Antibody design against a SnoaL-like protein

The target was a SnoaL-like protein from Microbacterium agarici.

Target sequence: MEINLPSDCGNAPRTIIVGEFVAKWAQGESDAVAEWLADEARWSIVGEGTHLGPRGSREAIPRITAERLDVLSIVAHGRFASCDGYLEAGTTRIAFSHVFRFAGASKSAKVAELRTYLVQTS

Starting antibody Fv, numbered sequentially along each chain: VH: EVQLLESGGGLVRPGGSLRLSCAASEFTFDDYYMVWVRQAPGKGLEWVSAISYDGSNTYYADSVKSRFTISRDNSKNTLYLQMNSLRAEDTAVYYCARNIGPRSDASDLWGRGTLVTVSS VL: QSVLTQPPSVSAAPGQKVAVSCSGSSSNIGASYVSWYQQLPGTAPKLLIYDNKPASSGIPDRFSGSKSGTSATLGITGLQTGDEADYYCGTSTILPRREVFGGGTRLTVL

Modelled complex:
Amino acid sequence: MEINLPSDCGNAPRTIIVGEFVAKWAQGESDAVAEWLADEARWSIVGEGTHLGPRGSREAIPRITAERLDVLSIVAHGRFASCDGYLEAGTTRIAFSHVFRFAGASKSAKVAELRTYLVQTS
Amino acid sequence: EVQLLESGGGLVRPGGSLRLSCAASEFTFDDYYMVWVRQAPGKGLEWVSAISYDGSNTYYADSVKSRFTISRDNSKNTLYLQMNSLRAEDTAVYYCARNIGPRSDASDLWGRGTLVTVSS
Amino acid sequence: QSVLTQPPSVSAAPGQKVAVSCSGSSSNIGASYVSWYQQLPGTAPKLLIYDNKPASSGIPDRFSGSKSGTSATLGITGLQTGDEADYYCGTSTILPRREVFGGGTRLTVL
Repeated sequence: MEINLPSDCGNAPRTIIVGEFVAKWAQGESDAVAEWLADEARWSIVGEGTHLGPRGSREAIPRITAERLDVLSIVAHGRFASCDGYLEAGTTRIAFSHVFRFAGASKSAKVAELRTYLVQTS
Repeated sequence: EVQLLESGGGLVRPGGSLRLSCAASEFTFDDYYMVWVRQAPGKGLEWVSAISYDGSNTYYADSVKSRFTISRDNSKNTLYLQMNSLRAEDTAVYYCARNIGPRSDASDLWGRGTLVTVSS
Repeated sequence: QSVLTQPPSVSAAPGQKVAVSCSGSSSNIGASYVSWYQQLPGTAPKLLIYDNKPASSGIPDRFSGSKSGTSATLGITGLQTGDEADYYCGTSTILPRREVFGGGTRLTVL
């Protein structure tokens, strides 16, 4: 998989964590993603379902076997973060946005809430 | 040797109800999404419903939405389909199936099916 | 009717080869795996090919799958009378999450 992360979003620990999270998510590495989820985490794939706890990563990884991930932006402020971008396979393109709420302000805090928006654009 | 076995099919009048069961054995039931697929006599396969491994998410074909309820009891390794407000168009063999994995809707294990006939 | 389009029937003599086509769209075959199911007369479907590979080690290698764009093909070589069955392609939609099937292709071995 080709992975393109933005170069202009700074090097704050939470920005780096989100970049690593979305890369592992795009690769379908559910165990790696689960390590960031709090025990009571709620991960909503908006319009599809809500998945609870670290096991929810097994449900929330992409159903597309992507060849390319392009992350356009990563924004972090306090215990919130977001990112957006595209997954691609062949002629198919899925736009995504993730909105994170961490359990606290520390860099080691786990994800408490995650909302993922998916839109097929081609 | 039989890993999925459906039961509860039968003859019912339009507007009636039936509950299908599917007993699973010889695999870890709560690691898998489970699925109902039906086949009307002489017709093709139609996906009906699916349920996540812990039952927290359910999915339905538009043709059965609001009338059918999929559920599971992981302590009994059993999948269910509650069918209400049955119509003649629901007449089919109903197959219980196991999804190959969480990233896929393909089914690698199928029961032998149970016949539901909706007729006046 | 069916989201995926298959020819209603194909036929060939024993020992020959056939191809069964399956046509979809960018929102299904174009974005996802393709599966092929064999349904022998009077039996439940059996997963034959998943993501262009045999579904299990018991599947003869004369069965093969391929996918190009929004279309898929099941290839069967060395036809035997026991291959006479209905064949269904399947795939998932990305949004909403569900499996969709082709209408089925009846293979007759003459």

All structures here were models, and every effect on binding was predicted from them rather than measured.

1. The first round swapped heavy tyrosine 53 to arginine, and computed binding stayed about the same. In CDR-H2, the tyrosine had rested against Arg55 and Glu59 on a target helix. The arginine formed a salt bridge with Glu59 but also brought its positive charge near the target's Arg58. On a surface of mixed charge, attraction and repulsion may have cancelled. The starting design remained the parent.

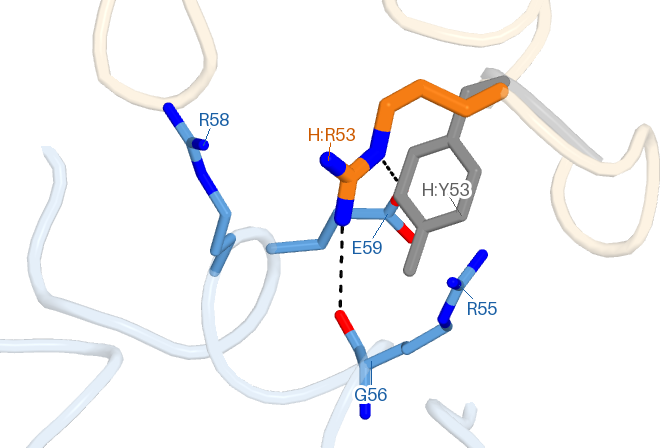
Heavy tyrosine 53 to arginine near target Arg55, Arg58 and Glu59, with the old side chain gray, the new one orange and target residues blue. Throughout, dashed lines are the polar contacts of just the one model drawn; only those that persist from model to model count as bonds in the text.

2. Swapping light alanine 31 to leucine, in CDR-L1, made little difference to computed binding. The alanine had packed against the target's Thr92. The longer leucine also reached target Ile64 and Ile94, and its backbone hydrogen-bonded to that of Thr65. Light Ile94 gained contact with target Ile64, while light Gly30 lost a backbone hydrogen bond to target Thr92. The extra hydrophobic contact brought no net benefit, and the swap was dropped.

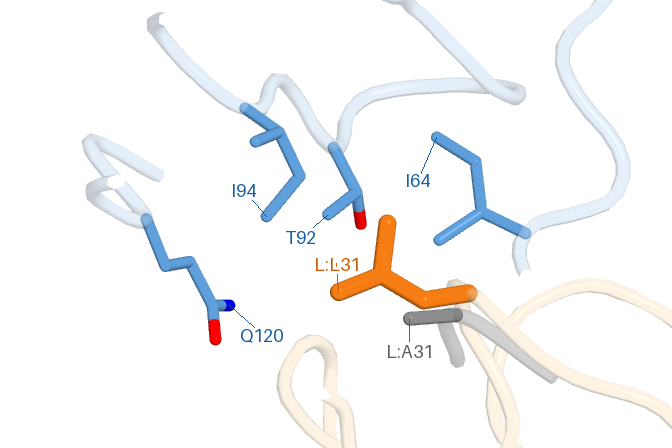
Light alanine 31 to leucine beside target Ile64, Thr92 and Ile94.

3. This round combined light serine 27 to arginine with light isoleucine 94 to methionine, and computed binding held level. In CDR-L1, Arg27 lay against the target's Gln120, which the serine had only brushed. In CDR-L3, the flexible Met94 turned glancing contacts into packing with target Ile64 and Ile94, and its backbone bonded to target Arg63. Light Gly30 again lost its bond to target Thr92. Neither swap was kept.

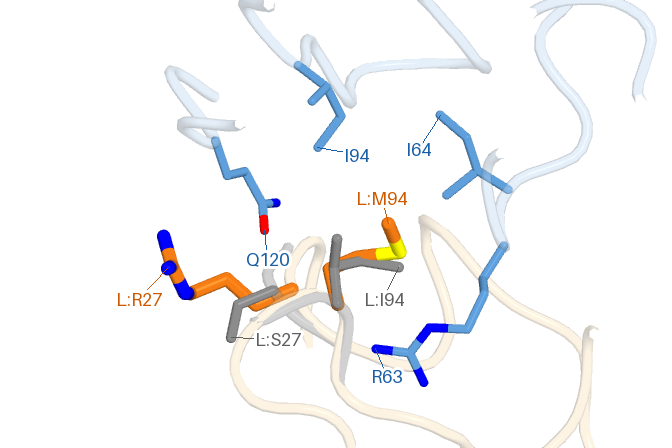
Light serine 27 to arginine and isoleucine 94 to methionine, with target Arg63, Ile64, Ile94 and Gln120.

4. When light proline 96 was swapped to alanine, computed binding went up sharply. Neither residue did much directly from its place in CDR-L3: the proline grazed the target's Glu48, and the alanine grazed Arg63. Light Ile94 gained packing with target Ile64, but light Leu95 left target Glu48, and light Ser26 and Gly30 lost backbone bonds to target Gln120 and Thr92. These contacts did not account for so large a gain. Proline restricts the backbone, so its removal may have let the loop settle more comfortably. This design became the parent.

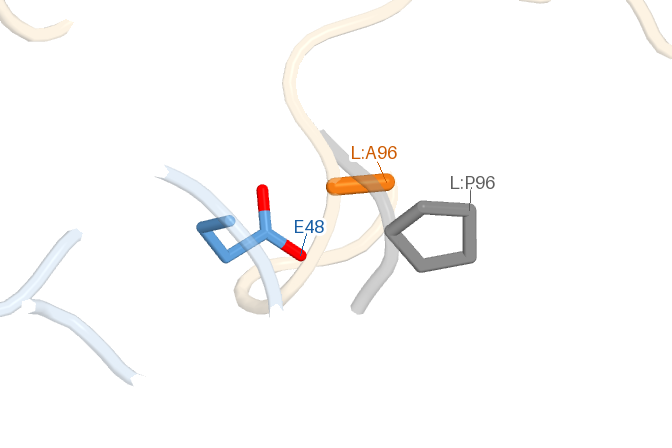
Light proline 96 to alanine near target Glu48.

5. Light isoleucine 94 to leucine, together with light alanine 96 to glycine, sent computed binding down. Leu94 kept the packing with target Ile64 and Ile94 but lost that with Arg63. Gly96 made backbone hydrogen bonds to target Glu48 and Arg63, where the alanine had made little contact. The altered branching at 94 or the added flexibility at 96 could have outweighed those bonds, but the pair could not be separated. The parent was retained.

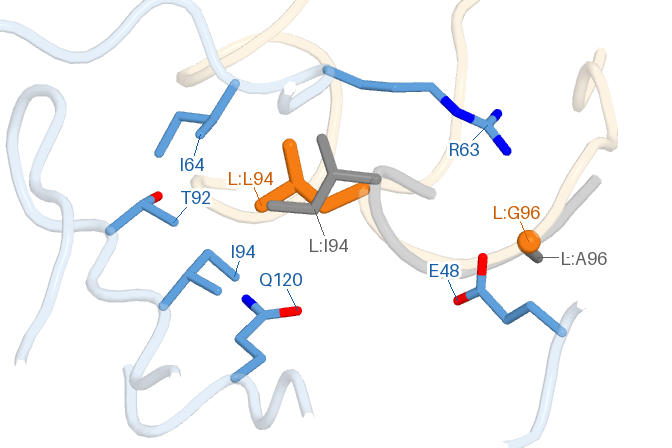
Light isoleucine 94 to leucine and alanine 96 to glycine, with target Glu48, Arg63, Ile64 and Ile94.

6. Two heavy swaps came together, tyrosine 33 to valine and tyrosine 53 to histidine, and computed binding went up. In CDR-H1, Val33 still packed against the target's Glu59 but gave up the tyrosine's hydrogen bond to it. His53 preserved the ring contact with target Arg55 and Glu59 and bonded to Glu59 through both side chain and backbone. Heavy Pro102 also met that glutamate, and light Ala31 gained a backbone bond to target Thr65. Two smaller residues may have fitted the helix more closely, though neither could be credited alone. Both entered the parent.

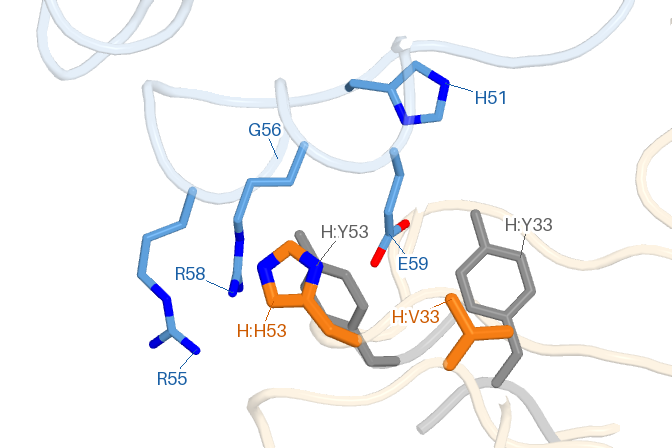
Heavy tyrosine 33 to valine and tyrosine 53 to histidine beside target Arg55, Arg58 and Glu59.

7. Computed binding went down after the swap of light leucine 95 to threonine. From CDR-L3, the leucine had packed against Ile94 and Leu118 on the target's strands. The shorter, more polar threonine found no lasting contact, and heavy Pro102 lost touch with target Glu59. The patch apparently needed a nonpolar side chain with enough reach, and Leu95 stayed.

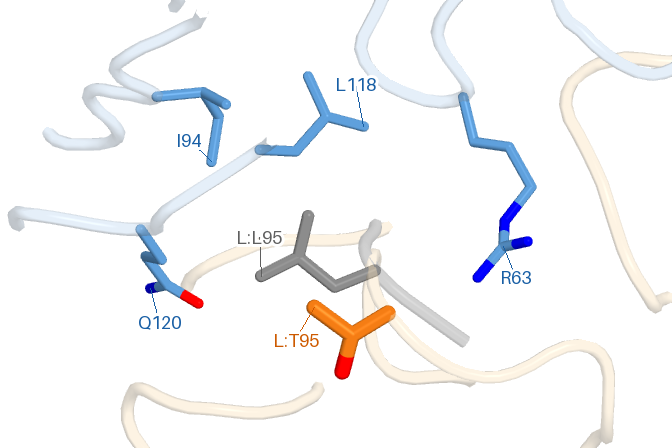
Light leucine 95 to threonine near target Ile94, Leu118 and Gln120.

8. Light glycine 30 to alanine left computed binding essentially unchanged. This CDR-L1 glycine had only skimmed the target's Ala89, and the alanine made no consistent contact. An added methyl group at the edge of the interface seemed to matter little, and the parent kept its glycine.

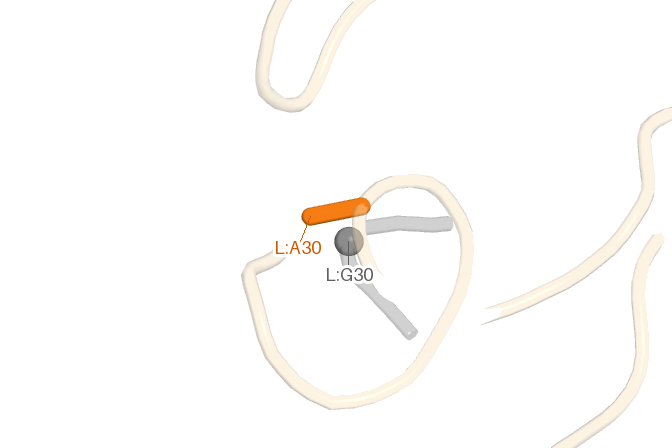
Light glycine 30 to alanine, with no target residue close enough to be drawn.

9. With heavy tyrosine 59 to phenylalanine and light isoleucine 94 to phenylalanine, computed binding went down steeply. In CDR-H2, Tyr59 had lightly touched target Glu48 and His51; without the hydroxyl, only the touch on Glu48 remained. Light Phe94 packed against target Arg63 and Ile94 and made a backbone bond to Arg63, but lost the isoleucine's contact with Ile64. A rigid ring may have fitted this patch poorly, although the heavy swap could also have been responsible. Both were discarded.

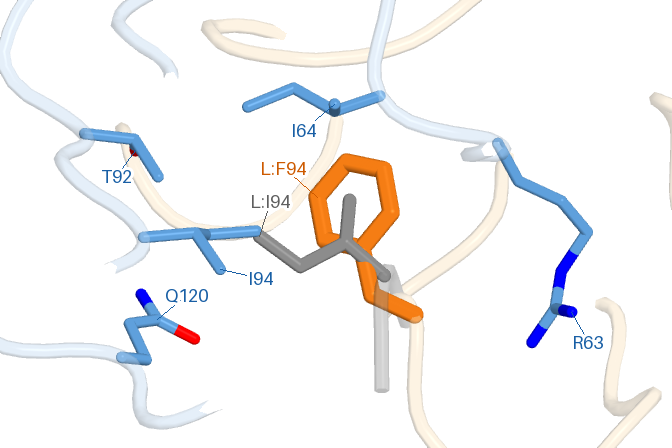
Light isoleucine 94 to phenylalanine, with target Arg63, Ile64 and Ile94.

10. On swapping heavy aspartate 54 to phenylalanine, computed binding went down a long way. This CDR-H2 aspartate had made only marginal contact with the target's Leu52, and the phenylalanine held none. Heavy His53 lost its packing with target Arg55, and heavy Pro102 with target Glu59. The aspartate may have mattered indirectly, by supporting the loop's shape or complementing nearby target arginines. The parent stood.

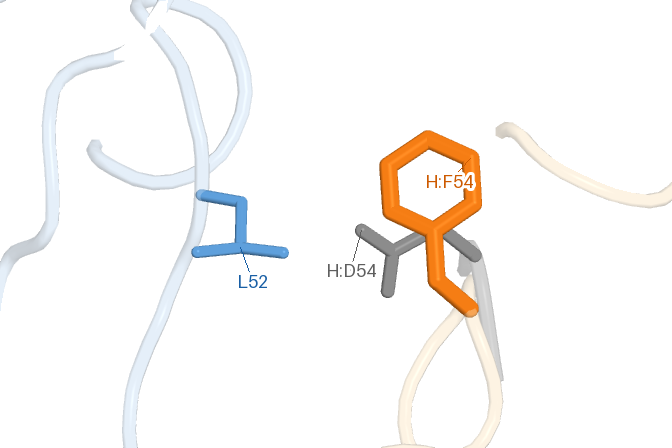
Heavy aspartate 54 to phenylalanine near target Leu52.

11. Heavy serine 52 to aspartate, also in CDR-H2, took computed binding down. The serine had sat just within reach of the target's Glu59. The aspartate hydrogen-bonded to target His51 but pressed its negative charge against that glutamate. Heavy Asp31 gained a salt bridge with target Arg58 and heavy Asn57 a bond to His51, while heavy Pro102 left Glu59. Repulsion probably outweighed the new bonds, and the serine was kept.

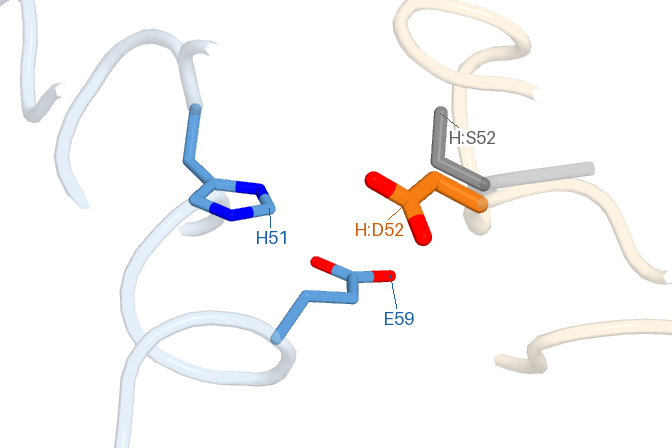
Heavy serine 52 to aspartate beside target His51 and Glu59.

12. The next swap was heavy serine 52 to glutamate, and computed binding went far down. Like the aspartate, the glutamate bonded to target His51, as did heavy Asn57, and crowded target Glu59. This time heavy Val33 and Pro102 both lost their packing with Glu59, and heavy His53 lost its backbone bond to it. The longer acid seemed to add physical displacement to charge repulsion. The parent was unchanged.

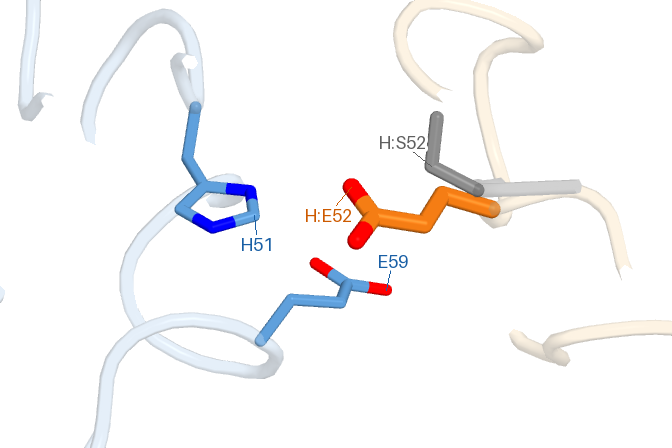
Heavy serine 52 to glutamate beside target His51 and Glu59.

13. Computed binding went down with heavy aspartate 54 to leucine, though less than with phenylalanine. The leucine packed against the target's Arg55, in place of the aspartate's faint contact with Leu52. Heavy Asp31 gained a salt bridge with target Arg58, and heavy His53 bonded to the backbone of Arg55. These additions did not explain the decline, but both hydrophobic replacements suggested that the aspartate's charge or small, polar form was useful. Asp54 stayed.

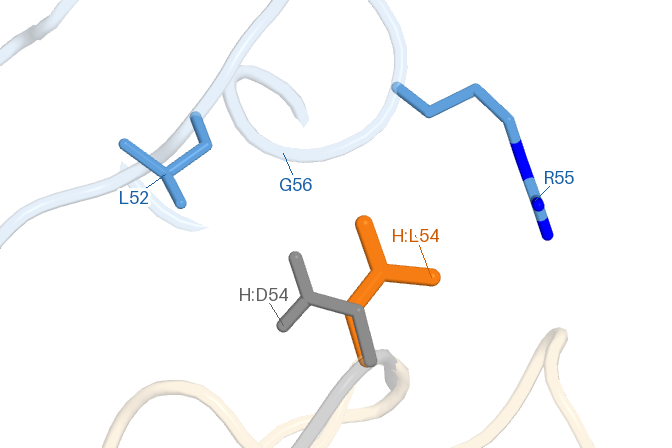
Heavy aspartate 54 to leucine near target Leu52, Arg55 and Gly56.

14. Heavy arginine 103 was swapped to glycine in CDR-H3, and computed binding went up. The arginine had hydrogen-bonded to the backbone of target Ala26, Gln27, Pro62 and Ile64 and packed against Ile61. The glycine merely brushed the target loop from Ile61 to Arg63. However, heavy Pro102 exchanged its contact with target Glu59 for packing with Ser30 and Ile61, and light Ser32 bonded to the backbone of target Arg63. Removing a long, positive side chain near Arg63 may have allowed the neighbors a better fit. The swap was carried forward.

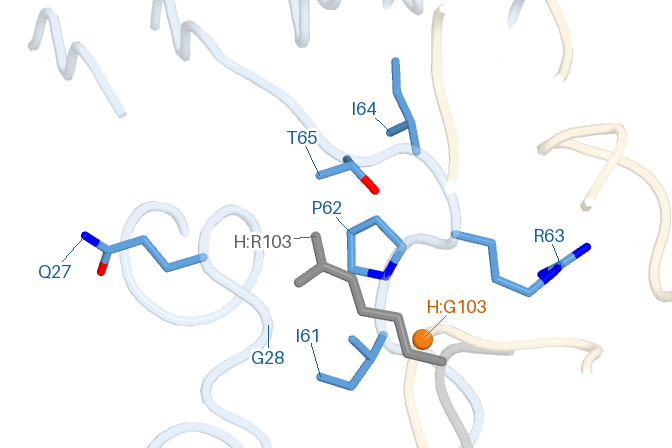
Heavy arginine 103 to glycine, with target Gln27, Ile61, Pro62, Arg63 and Ile64.

The best design overall carried heavy Val33, His53 and Gly103 and light Ala96. Its computed binding was far above that of the starting design, and its interface was modelled with confidence.

Final sequence: VH: EVQLLESGGGLVRPGGSLRLSCAASEFTFDDYVMVWVRQAPGKGLEWVSAISHDGSNTYYADSVKSRFTISRDNSKNTLYLQMNSLRAEDTAVYYCARNIGPGSDASDLWGRGTLVTVSS VL: QSVLTQPPSVSAAPGQKVAVSCSGSSSNIGASYVSWYQQLPGTAPKLLIYDNKPASSGIPDRFSGSKSGTSATLGITGLQTGDEADYYCGTSTILARREVFGGGTRLTVL

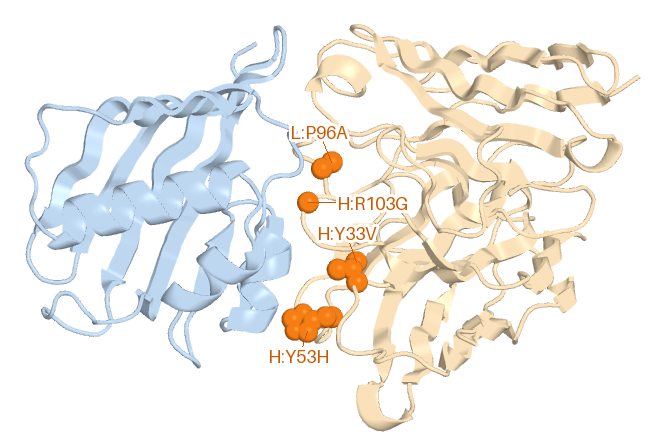
The final complex, with the target pale blue, the binder pale orange and side chains that differ from the start as orange spheres.

At the target helix, the predictions favored acids at heavy 30 and 31 to pair with Arg55, and the combination of a compact valine at heavy 33 with a hydrogen-bonding histidine at heavy 53 around Glu59. Nearby, heavy Asn57 bonded to the backbone of target Thr50, and heavy Tyr59 packed against Glu48. Acids at heavy 52 and bulky hydrophobic residues at heavy 54 were disfavored; serine and aspartate, respectively, did best.

At the target loop from Ile61 to Thr65, the predictions favored an acid at heavy 105 facing Arg63, backbone hydrogen bonding with the light chain, and glycine at heavy 103 beside the packing of Pro102. The hydrophobic patch of target Ile64, Ile94 and Leu118 was best served by aliphatic side chains, isoleucine at light 94 and leucine at light 95, followed by alanine rather than proline at light 96. Threonine at light 95 was disfavored, as were leucine and phenylalanine at light 94, though those two were seen only alongside other swaps. Throughout, added contacts did not reliably raise predicted binding, and every round that did raise it had made side chains smaller.